User: The feature that stands out at this site is a phenylalanine on an edge of the target, offered by a strand, with a second phenylalanine in the loop just after it and acidic residues nearby. The target is a DUF503 domain-containing protein, and the sequence may be one domain of it.
Target sequence: MFELIIKAIEVQLFIFNAYSLKDKRSVVRSLIEKIKNRFNVSICETDNLSLWNKATIAIACVSNAAAHCDQIMDKVINFIDGDDRVEVTNISTIM
The binder is a nanobody, numbered sequentially along the chain shown.
Starting nanobody: QVQLVESGGGLVQAGGSLRLSCAASGFTYPIILTAWYRQAPGKEREWVAAIRSDTGSTKYADSVKGRFTISRDNAKNTVYLQMNSLKPEDTAVYYCYVLSDDDYWGQGTQVTVSA

A model of the two together, with the target as the first chain:
């Protein structure tokens, strides 16, 4: 019997060069689309929707192996860390 | 009371160097990151560089990569911006920014780069 593993994290971001909600949405949507194109995860912005320079995104992974989800999450976080438009300020486990 | 004091601005010829300082005092909450922003007349404020307090990890805007270096002296609670190979396009008021429990801004220091 295969194990069902669902893992989710919440990532808080600071956006360096945003001065309006439009600026922020452009950066966050771009980041989300890049992540979707590279990784098998579900992702959306969940909080700080009214803040110009801060965003919260939720990322979820489904697998039959916990190590696989952990590897994907580490790769996604490293991918975000490599994006000079944003800074990860907090990571929390949701499930 | 939180204070951010910038210094080191001035007039310099193109190709020259300046070093900006941002001295932080009065913080009771941990500083997450310190950054430099700049604003030229008639333009929006733009981000220049940032450094994390915990790791010392740095990030730079594309327009300054290879010319500017952000660094930190934890003992003095001071962050520096070393600006080399300055161009007239770097002319702006430079603002220190700190992310902590809230957003904190300095009053700015003028940098003028003449041709």
């Amino acid at each position: 019997m295969f194990e069902l593993i669902i893992k989710a994290i919440e990532v808080q971001l600071f956006i360096f060069n945003a001065y309006s909600l439009k600026d922020k949405r452009s950066v966050v949507r771009s980041l989300i689309e890049k992540i979707k194109n590279r990784f098998n995860v579900s992702i959306c912005e969940t909080d700080n929707l009214s803040l110009w320079n801060k965003a919260t995104i939720a990322i979820a992974c489904v697998s039959n192996a916990a190590a696989h989800c952990d590897q994907i999450m580490d790769k996604v976080i490293n991918f975000i860390d490599g994006d000079d438009r944003v800074e990860v300020t907090n990571i929390s486990t949701i499930m | 009371q939180v204070q951010l004091v910038e210094s080191g601005g001035g007039l310099v010829q193109a190709g020259g160097s300046l070093r900006l300082s941002c001295a932080a005092s009065g913080f009771t909450y941990p500083i997450i990151l310190t950054a430099w922003y700049r604003q030229a007349p008639g333009k929006e404020r733009e981000w220049v560089a940032a450094i994390r307090s915990d790791t010392g990890s740095t990030k730079y805007a594309d327009s300054v990569k290879g010319r500017f270096t952000i660094s930190r002296d934890n003992a003095k609670n001071t962050v520096y911006l070393q600006m080399n190979s300055l161009k007239p396009e770097d002319t702006a008021v430079y603002y220190c920014y700190v992310l902590s429990d809230d957003d904190y801004w300095g009053q700015g220091t003028q940098v003028t780069v003449s041709a």
Structures and outcomes alike are computed here, with a model's interface score standing in for any measurement of binding. The strand phenylalanine is the target's Phe14 and the loop one is its Phe16. The first variant carries the mutation Leu33 to Phe. Leu33 is in CDR1 and lies against the target's Glu87. How does it do?

Advisor: It is superior by the score, and it becomes the incumbent. Phe33 still meets Glu87 but now also reaches Phe14 and Phe16. The likely reason is that a larger, aromatic side chain suits a surface with two phenylalanines better than leucine does.

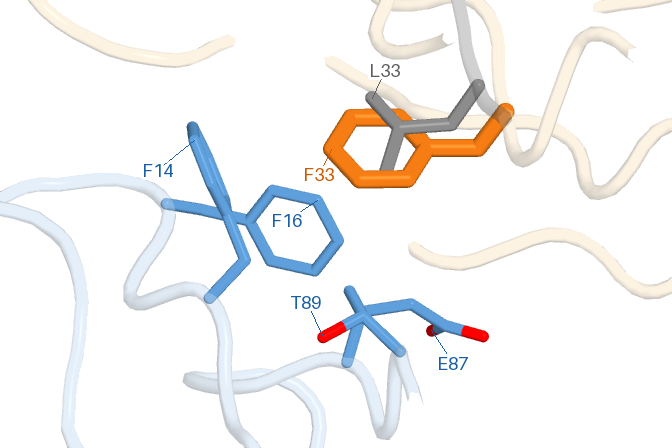
Leu33 to Phe beside the target's Phe14, Phe16, Glu87 and Thr89, with the old side chain in gray, the new one in orange and the target's residues in blue. The close-ups each come from a single predicted structure, whose polar contacts are dashed; the text goes by what most predictions agree on, which may be fewer bonds.

User: Next is CDR3, with Tyr97 to Phe. Tyr97 already rests on the target's Phe14, so the mutation only removes a hydroxyl.

Advisor: The modelled interaction gets stronger, and Phe97 is carried forward. Its listed contact is the same as before, Phe14 alone. Perhaps the hydroxyl was a polar group with no partner against a greasy neighbour, though the contacts themselves don't show a difference.

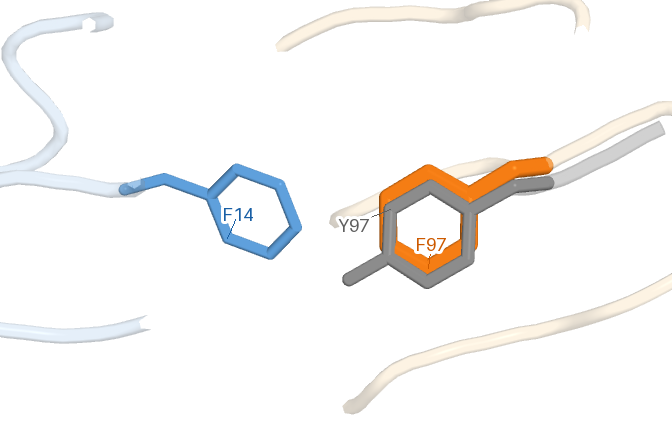
Tyr97 to Phe beside the target's Phe14.

User: Back in CDR1, consider Phe33 to His. Phe33 now touches Phe14, Phe16 and Glu87, and histidine would keep a ring while adding polarity next to an acid.

Advisor: That mutation is predicted to be strongly damaging, so Phe33 stays. His33 keeps all three neighbours and even gains a hydrogen bond to Glu87. Elsewhere, though, the binder's Lys59 loses its salt bridge with that same Glu87. A plausible reading is that a more polar ring fits poorly between two phenylalanines, and the new hydrogen bond doesn't make up for it.

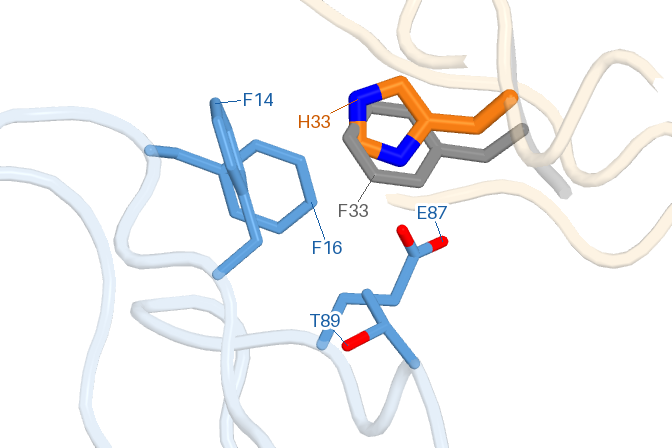
Phe33 to His beside the target's Phe14, Phe16, Glu87 and Thr89.

User: What about Phe97 to Glu, which puts a negative charge where the ring sits on Phe14?

Advisor: By the score this variant is far inferior to the incumbent. Glu97 keeps only a marginal contact with Phe14. The probable cause is simple: a charged side chain gains nothing from a hydrophobic ring and gives up the contact phenylalanine had.

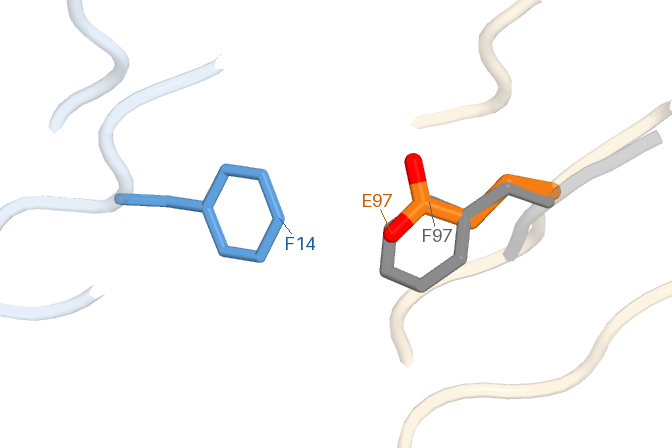
Phe97 to Glu beside the target's Phe14.

User: The next variant has two mutations, Ala50 to Met in CDR2 and Asp101 to Pro in CDR3. Ala50 touches Phe16, while Asp101 has no steady contact with the target.

Advisor: Together they are predicted to be advantageous, and both join the incumbent. Met50 touches Glu87 as well as Phe16, and Pro101 makes a hydrogen bond through its backbone to the target's Lys54. The longer, hydrophobic methionine may well suit Phe16, but the two changes came as a pair, so neither can be given the credit.

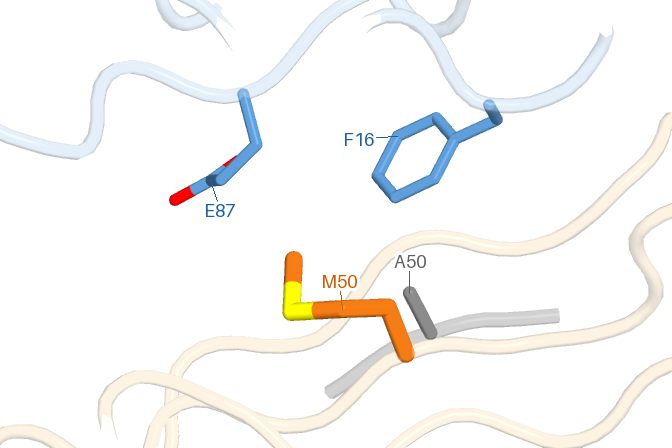
Ala50 to Met beside the target's Phe16 and Glu87.

User: Another pair, then: Met50 to Ala, along with Leu99 to Ile in CDR3. Met50 meets Phe16 and Glu87, and Leu99 meets Phe14 and Thr89.

Advisor: The modelled interaction gets weaker, so the incumbent keeps Met50 and Leu99. Ala50 is left with Phe16 only, and Ile99 with Phe14 only. The binder's Asp103 also loses a hydrogen bond to the target's Asn53. Reduced contact at both positions fits the result, but the pair doesn't say which mutation costs more.

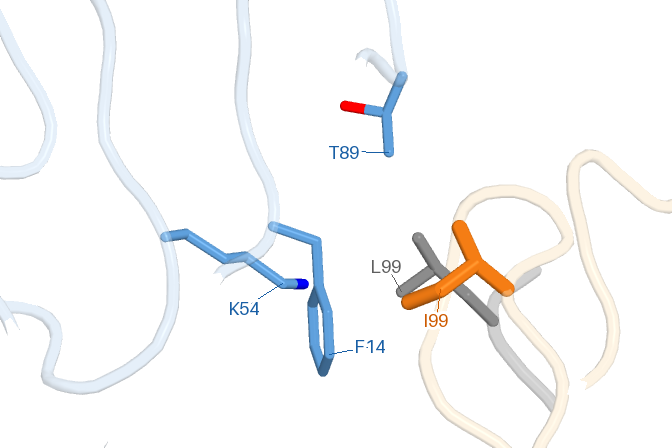
Leu99 to Ile beside the target's Phe14, Lys54 and Thr89.

User: Does position 97 need a ring, or just something greasy? The variant is Phe97 to Leu, starting from a side chain that lies on Phe14.

Advisor: It is far inferior by the score. Leu97 still touches Phe14, but CDR1 is disturbed: Phe33 loses both Phe14 and Phe16, and Ile32 loses Thr89. Leucine is hydrophobic too, so the likelier loss is the aromatic ring and its size.

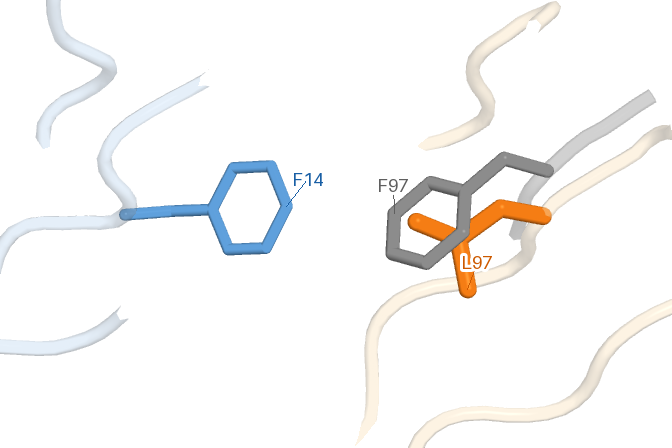
Phe97 to Leu beside the target's Phe14.

User: Then the same swap at the other ring, Phe33 to Leu. This restores the starting residue, but now alongside Phe97, Met50 and Pro101. Phe33 touches Phe14, Phe16 and Glu87.

Advisor: This one is predicted to be damaging, though less severely than leucine at 97. Leu33 touches only Glu87, as it did in the starting design, and Leu99 loses Phe14 as well. The smaller, non-aromatic side chain probably gives up the two phenylalanines, which agrees with the first variant read in reverse.

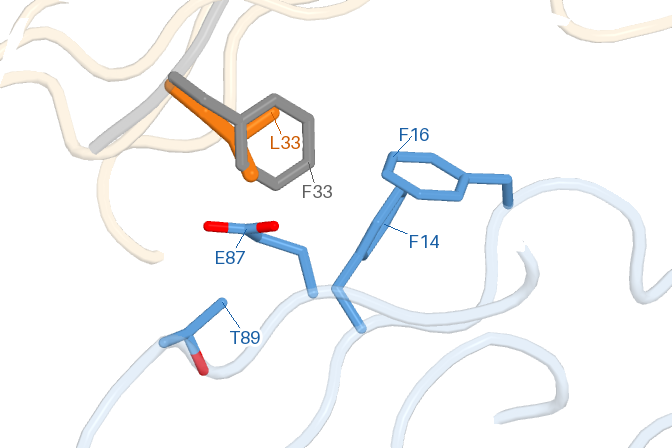
Phe33 to Leu beside the target's Phe14, Phe16, Glu87 and Thr89.

User: Let's turn to the acidic side of the site. Lys59, in CDR2, has a salt bridge with Glu87, and its side chain hydrogen-bonds to the backbone of Asp81, Asp83 and Val86. The mutation is Lys59 to Tyr.

Advisor: The modelled interaction gets much weaker, and Lys59 remains. Tyr59 has no steady contact with the target at all. Nearby, Lys65 loses its salt bridge with Asp84, and Arg52 no longer lies against Glu87. Tyrosine carries no positive charge, which is probably what this acidic patch rewards.

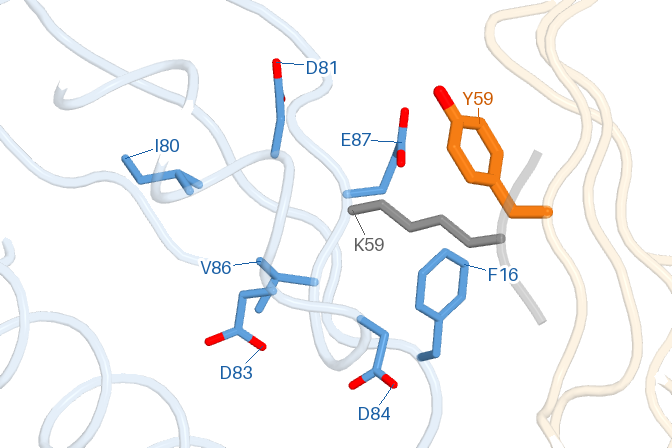
Lys59 to Tyr beside the target's Phe16, Ile80, Asp81, Asp83, Asp84, Val86 and Glu87.

User: Arg52 is the other positive charge of CDR2 near Glu87. It forms a salt bridge with that residue, and its side chain hydrogen-bonds to the backbone of Val88. How does Arg52 to Met compare?

Advisor: It is inferior by the score. Met52 still lies against Glu87, but the salt bridge and the hydrogen bond to Val88 are gone. Methionine offers length without charge, and length alone seems not to be enough beside an acid.

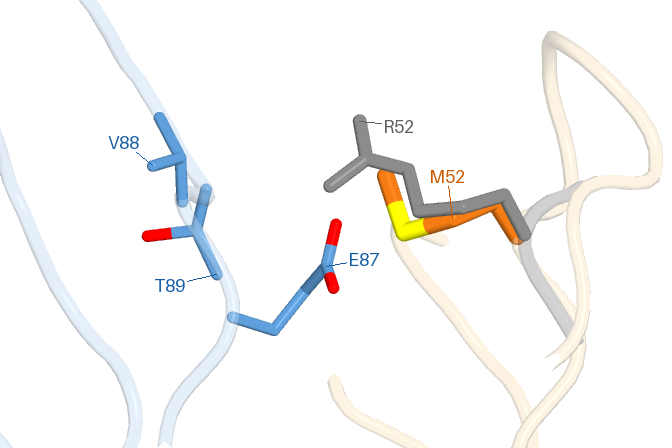
Arg52 to Met beside the target's Glu87, Val88 and Thr89.

User: In CDR3, Asp102 has only a fleeting contact with the target's Lys54. The mutation is Asp102 to Ser, which removes a negative charge near a lysine.

Advisor: This mutation is predicted to be tolerated: the score hardly moves, and with no gain to carry forward, the incumbent keeps Asp102. Ser102 has the same marginal contact with Lys54. The aspartate's charge was probably doing little there, which fits how slight its contact was.

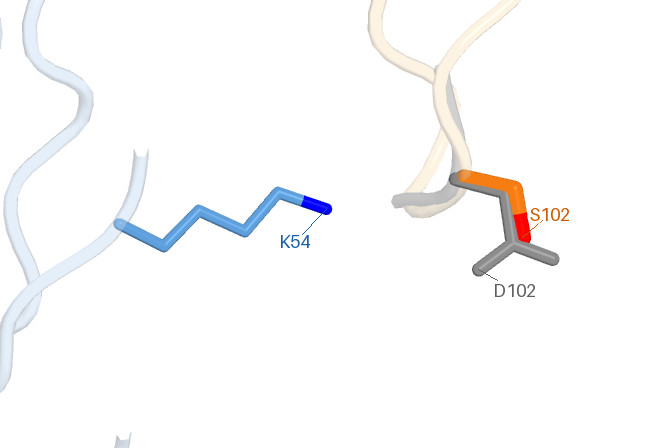
Asp102 to Ser beside the target's Lys54.

User: The next variant changes both rings at once, Phe33 to Leu and Phe97 to Trp. Phe33 touches Phe14, Phe16 and Glu87, and Phe97 touches Phe14.

Advisor: The pair is far inferior to the incumbent. Leu33 again meets only Glu87, while Trp97 does keep its contact with Phe14. Ile32 loses Thr89 and Leu99 loses Phe14. Leucine at 33 was already damaging alone, and the pair falls further, so the larger tryptophan ring gives no sign of helping, though it was not tried by itself.

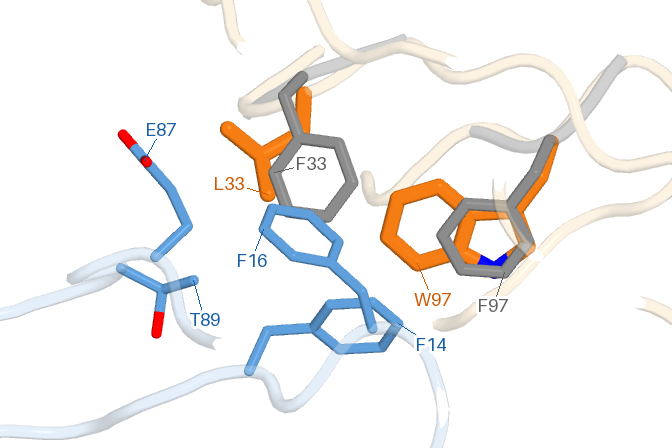
Phe33 to Leu and Phe97 to Trp beside the target's Phe14, Phe16, Glu87 and Thr89.

User: And Lys59 to Thr together with Pro101 to Gly? Lys59 holds Glu87 and the backbone of Asp81, Asp83 and Val86, and Pro101 has its backbone hydrogen bond to Lys54.

Advisor: The modelled interaction gets weaker, so neither mutation is kept. Thr59 touches only Asp84, and Gly101 has no steady contact. Losing the lysine's charge is a likely part of the cost, in line with the tyrosine variant, but the share due to glycine can't be separated.

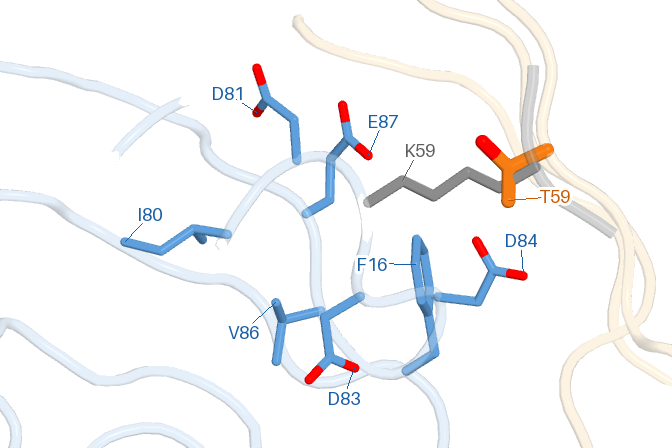
Lys59 to Thr beside the target's Phe16, Ile80, Asp81, Asp83, Asp84, Val86 and Glu87.

User: What if position 52 loses its side chain altogether, with Arg52 to Gly? The arginine has its salt bridge with Glu87 and its hydrogen bond to the backbone of Val88.

Advisor: That is predicted to be damaging too. Gly52 has no steady contact with the target. Methionine and glycine both fall below arginine, and what they share is the missing charge, so the charge looks like the part that counts.

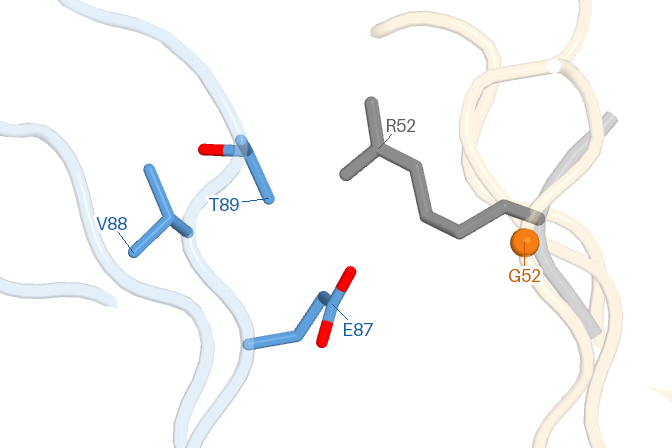
Arg52 to Gly beside the target's Glu87, Val88 and Thr89.

User: Another double: Ile32 to Leu in CDR1 and Phe97 to Gln in CDR3. Ile32 touches the target's Thr89, and Phe97 touches Phe14.

Advisor: By the score, this variant is far inferior. Leu32 still touches Thr89, but Gln97 has only a trace of contact with Phe14, and Asp103 loses its salt bridge with Lys54. A polar side chain against Phe14 is the likelier culprit, given what glutamate did there, but Leu32 was not tested alone.

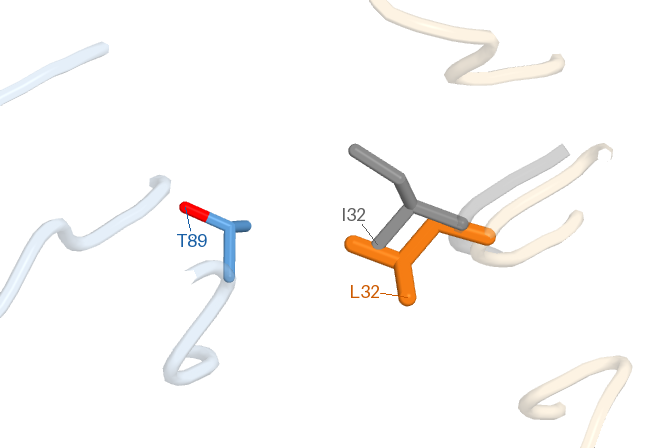
Ile32 to Leu beside the target's Thr89.

User: Position 33 again, now Phe33 to Ile. The ring there meets Phe14, Phe16 and Glu87, and isoleucine is hydrophobic but branched and smaller.

Advisor: The incumbent stays ahead, as this mutation is predicted to be damaging. Ile33 keeps Phe14 but loses Phe16 and Glu87. Like leucine, it is greasy without being aromatic, and that again seems to fall short.

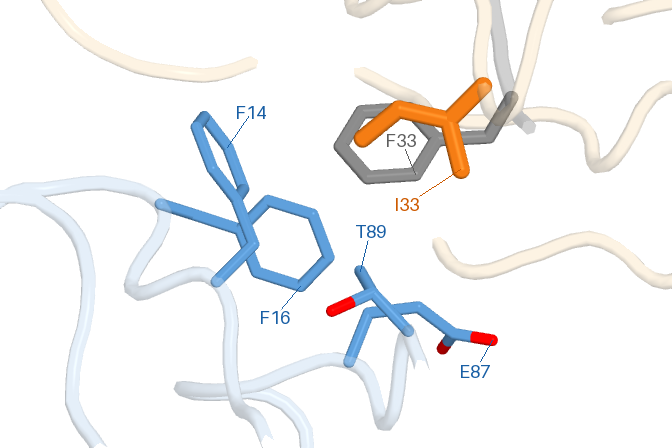
Phe33 to Ile beside the target's Phe14, Phe16, Glu87 and Thr89.

User: Tyrosine would keep the ring. The variant has Phe33 to Tyr and Pro101 to Gly, replacing a side chain that touches Phe14, Phe16 and Glu87 and a proline whose backbone bonds to Lys54.

Advisor: Here the modelled interaction gets much weaker. Tyr33 keeps all three neighbours, but Gly101 loses the bond to Lys54, Ile32 loses Thr89 and Leu99 loses Phe14. The added hydroxyl may be unwelcome among phenylalanines, yet with glycine present the contacts can't settle which mutation is to blame.

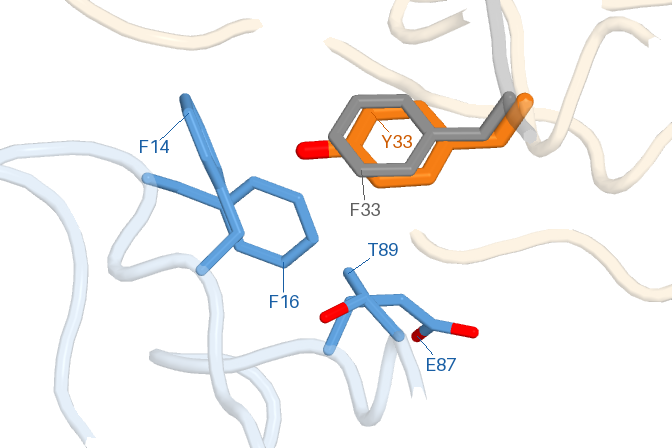
Phe33 to Tyr beside the target's Phe14, Phe16, Glu87 and Thr89.

User: So which design stands at the end, and what does this target want from a binder?

Advisor: The overall best is the incumbent with Phe33, Met50, Phe97 and Pro101. It is far superior to the starting design by the score, and its predicted interface is a confident one. Whether it really binds is unknown.
Final nanobody: QVQLVESGGGLVQAGGSLRLSCAASGFTYPIIFTAWYRQAPGKEREWVAMIRSDTGSTKYADSVKGRFTISRDNAKNTVYLQMNSLKPEDTAVYYCFVLSPDDYWGQGTQVTVSA

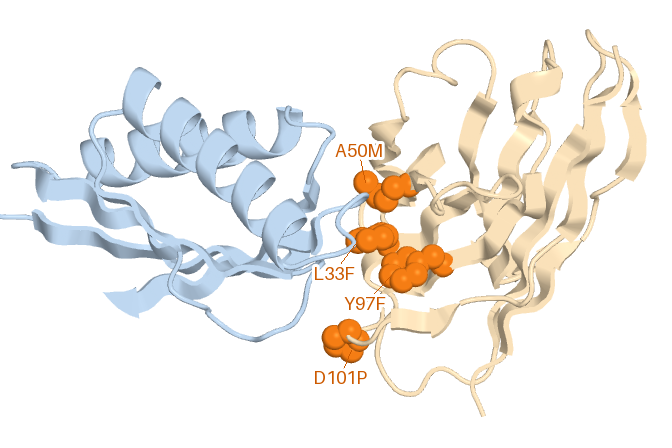
The whole final complex, with the target in pale blue, the binder in pale orange and the side chains that differ from the start as orange spheres.

User: And the general lessons?

Advisor: The predictions favor a binder that treats the site as two halves. On the greasy half, the target's Phe14 and Phe16 call for aromatic side chains without polar groups. Phenylalanine is the best residue tried at both 33 and 97. At 33, leucine, isoleucine and histidine all do worse; at 97, tyrosine does worse, and leucine and glutamate much worse. Tyrosine at 33, and tryptophan and glutamine at 97, also appear in poor variants, but only alongside other mutations.

On the acidic half, the predictions favor positive charge. Arg52 pairs with Glu87, and neither methionine nor glycine replaces it. Lys59 reaches Glu87 and the backbone around Asp81, Asp83 and Val86; tyrosine there is strongly damaging, and threonine does poorly in a pair. Lys65, which pairs with the target's Asp84, was never varied, but its charge fits the same pattern.

Some positions are less settled. Met50 and Pro101 arrive together, and every later variant that reverses one also changes something else, so keeping both is the cautious choice. Leu99 and Ile32 were likewise changed only in pairs. Position 102 accepts serine as readily as aspartate. Near Lys54, Asp103 supplies a fitting negative charge, though it was not tested.

What to avoid, then, is polarity or charge against Phe14, small or non-aromatic side chains at 33 and 97, and the loss of positive charge beside Glu87. One caution applies throughout: a contact kept, or even a hydrogen bond gained, doesn't guarantee a better prediction, as histidine at 33 shows.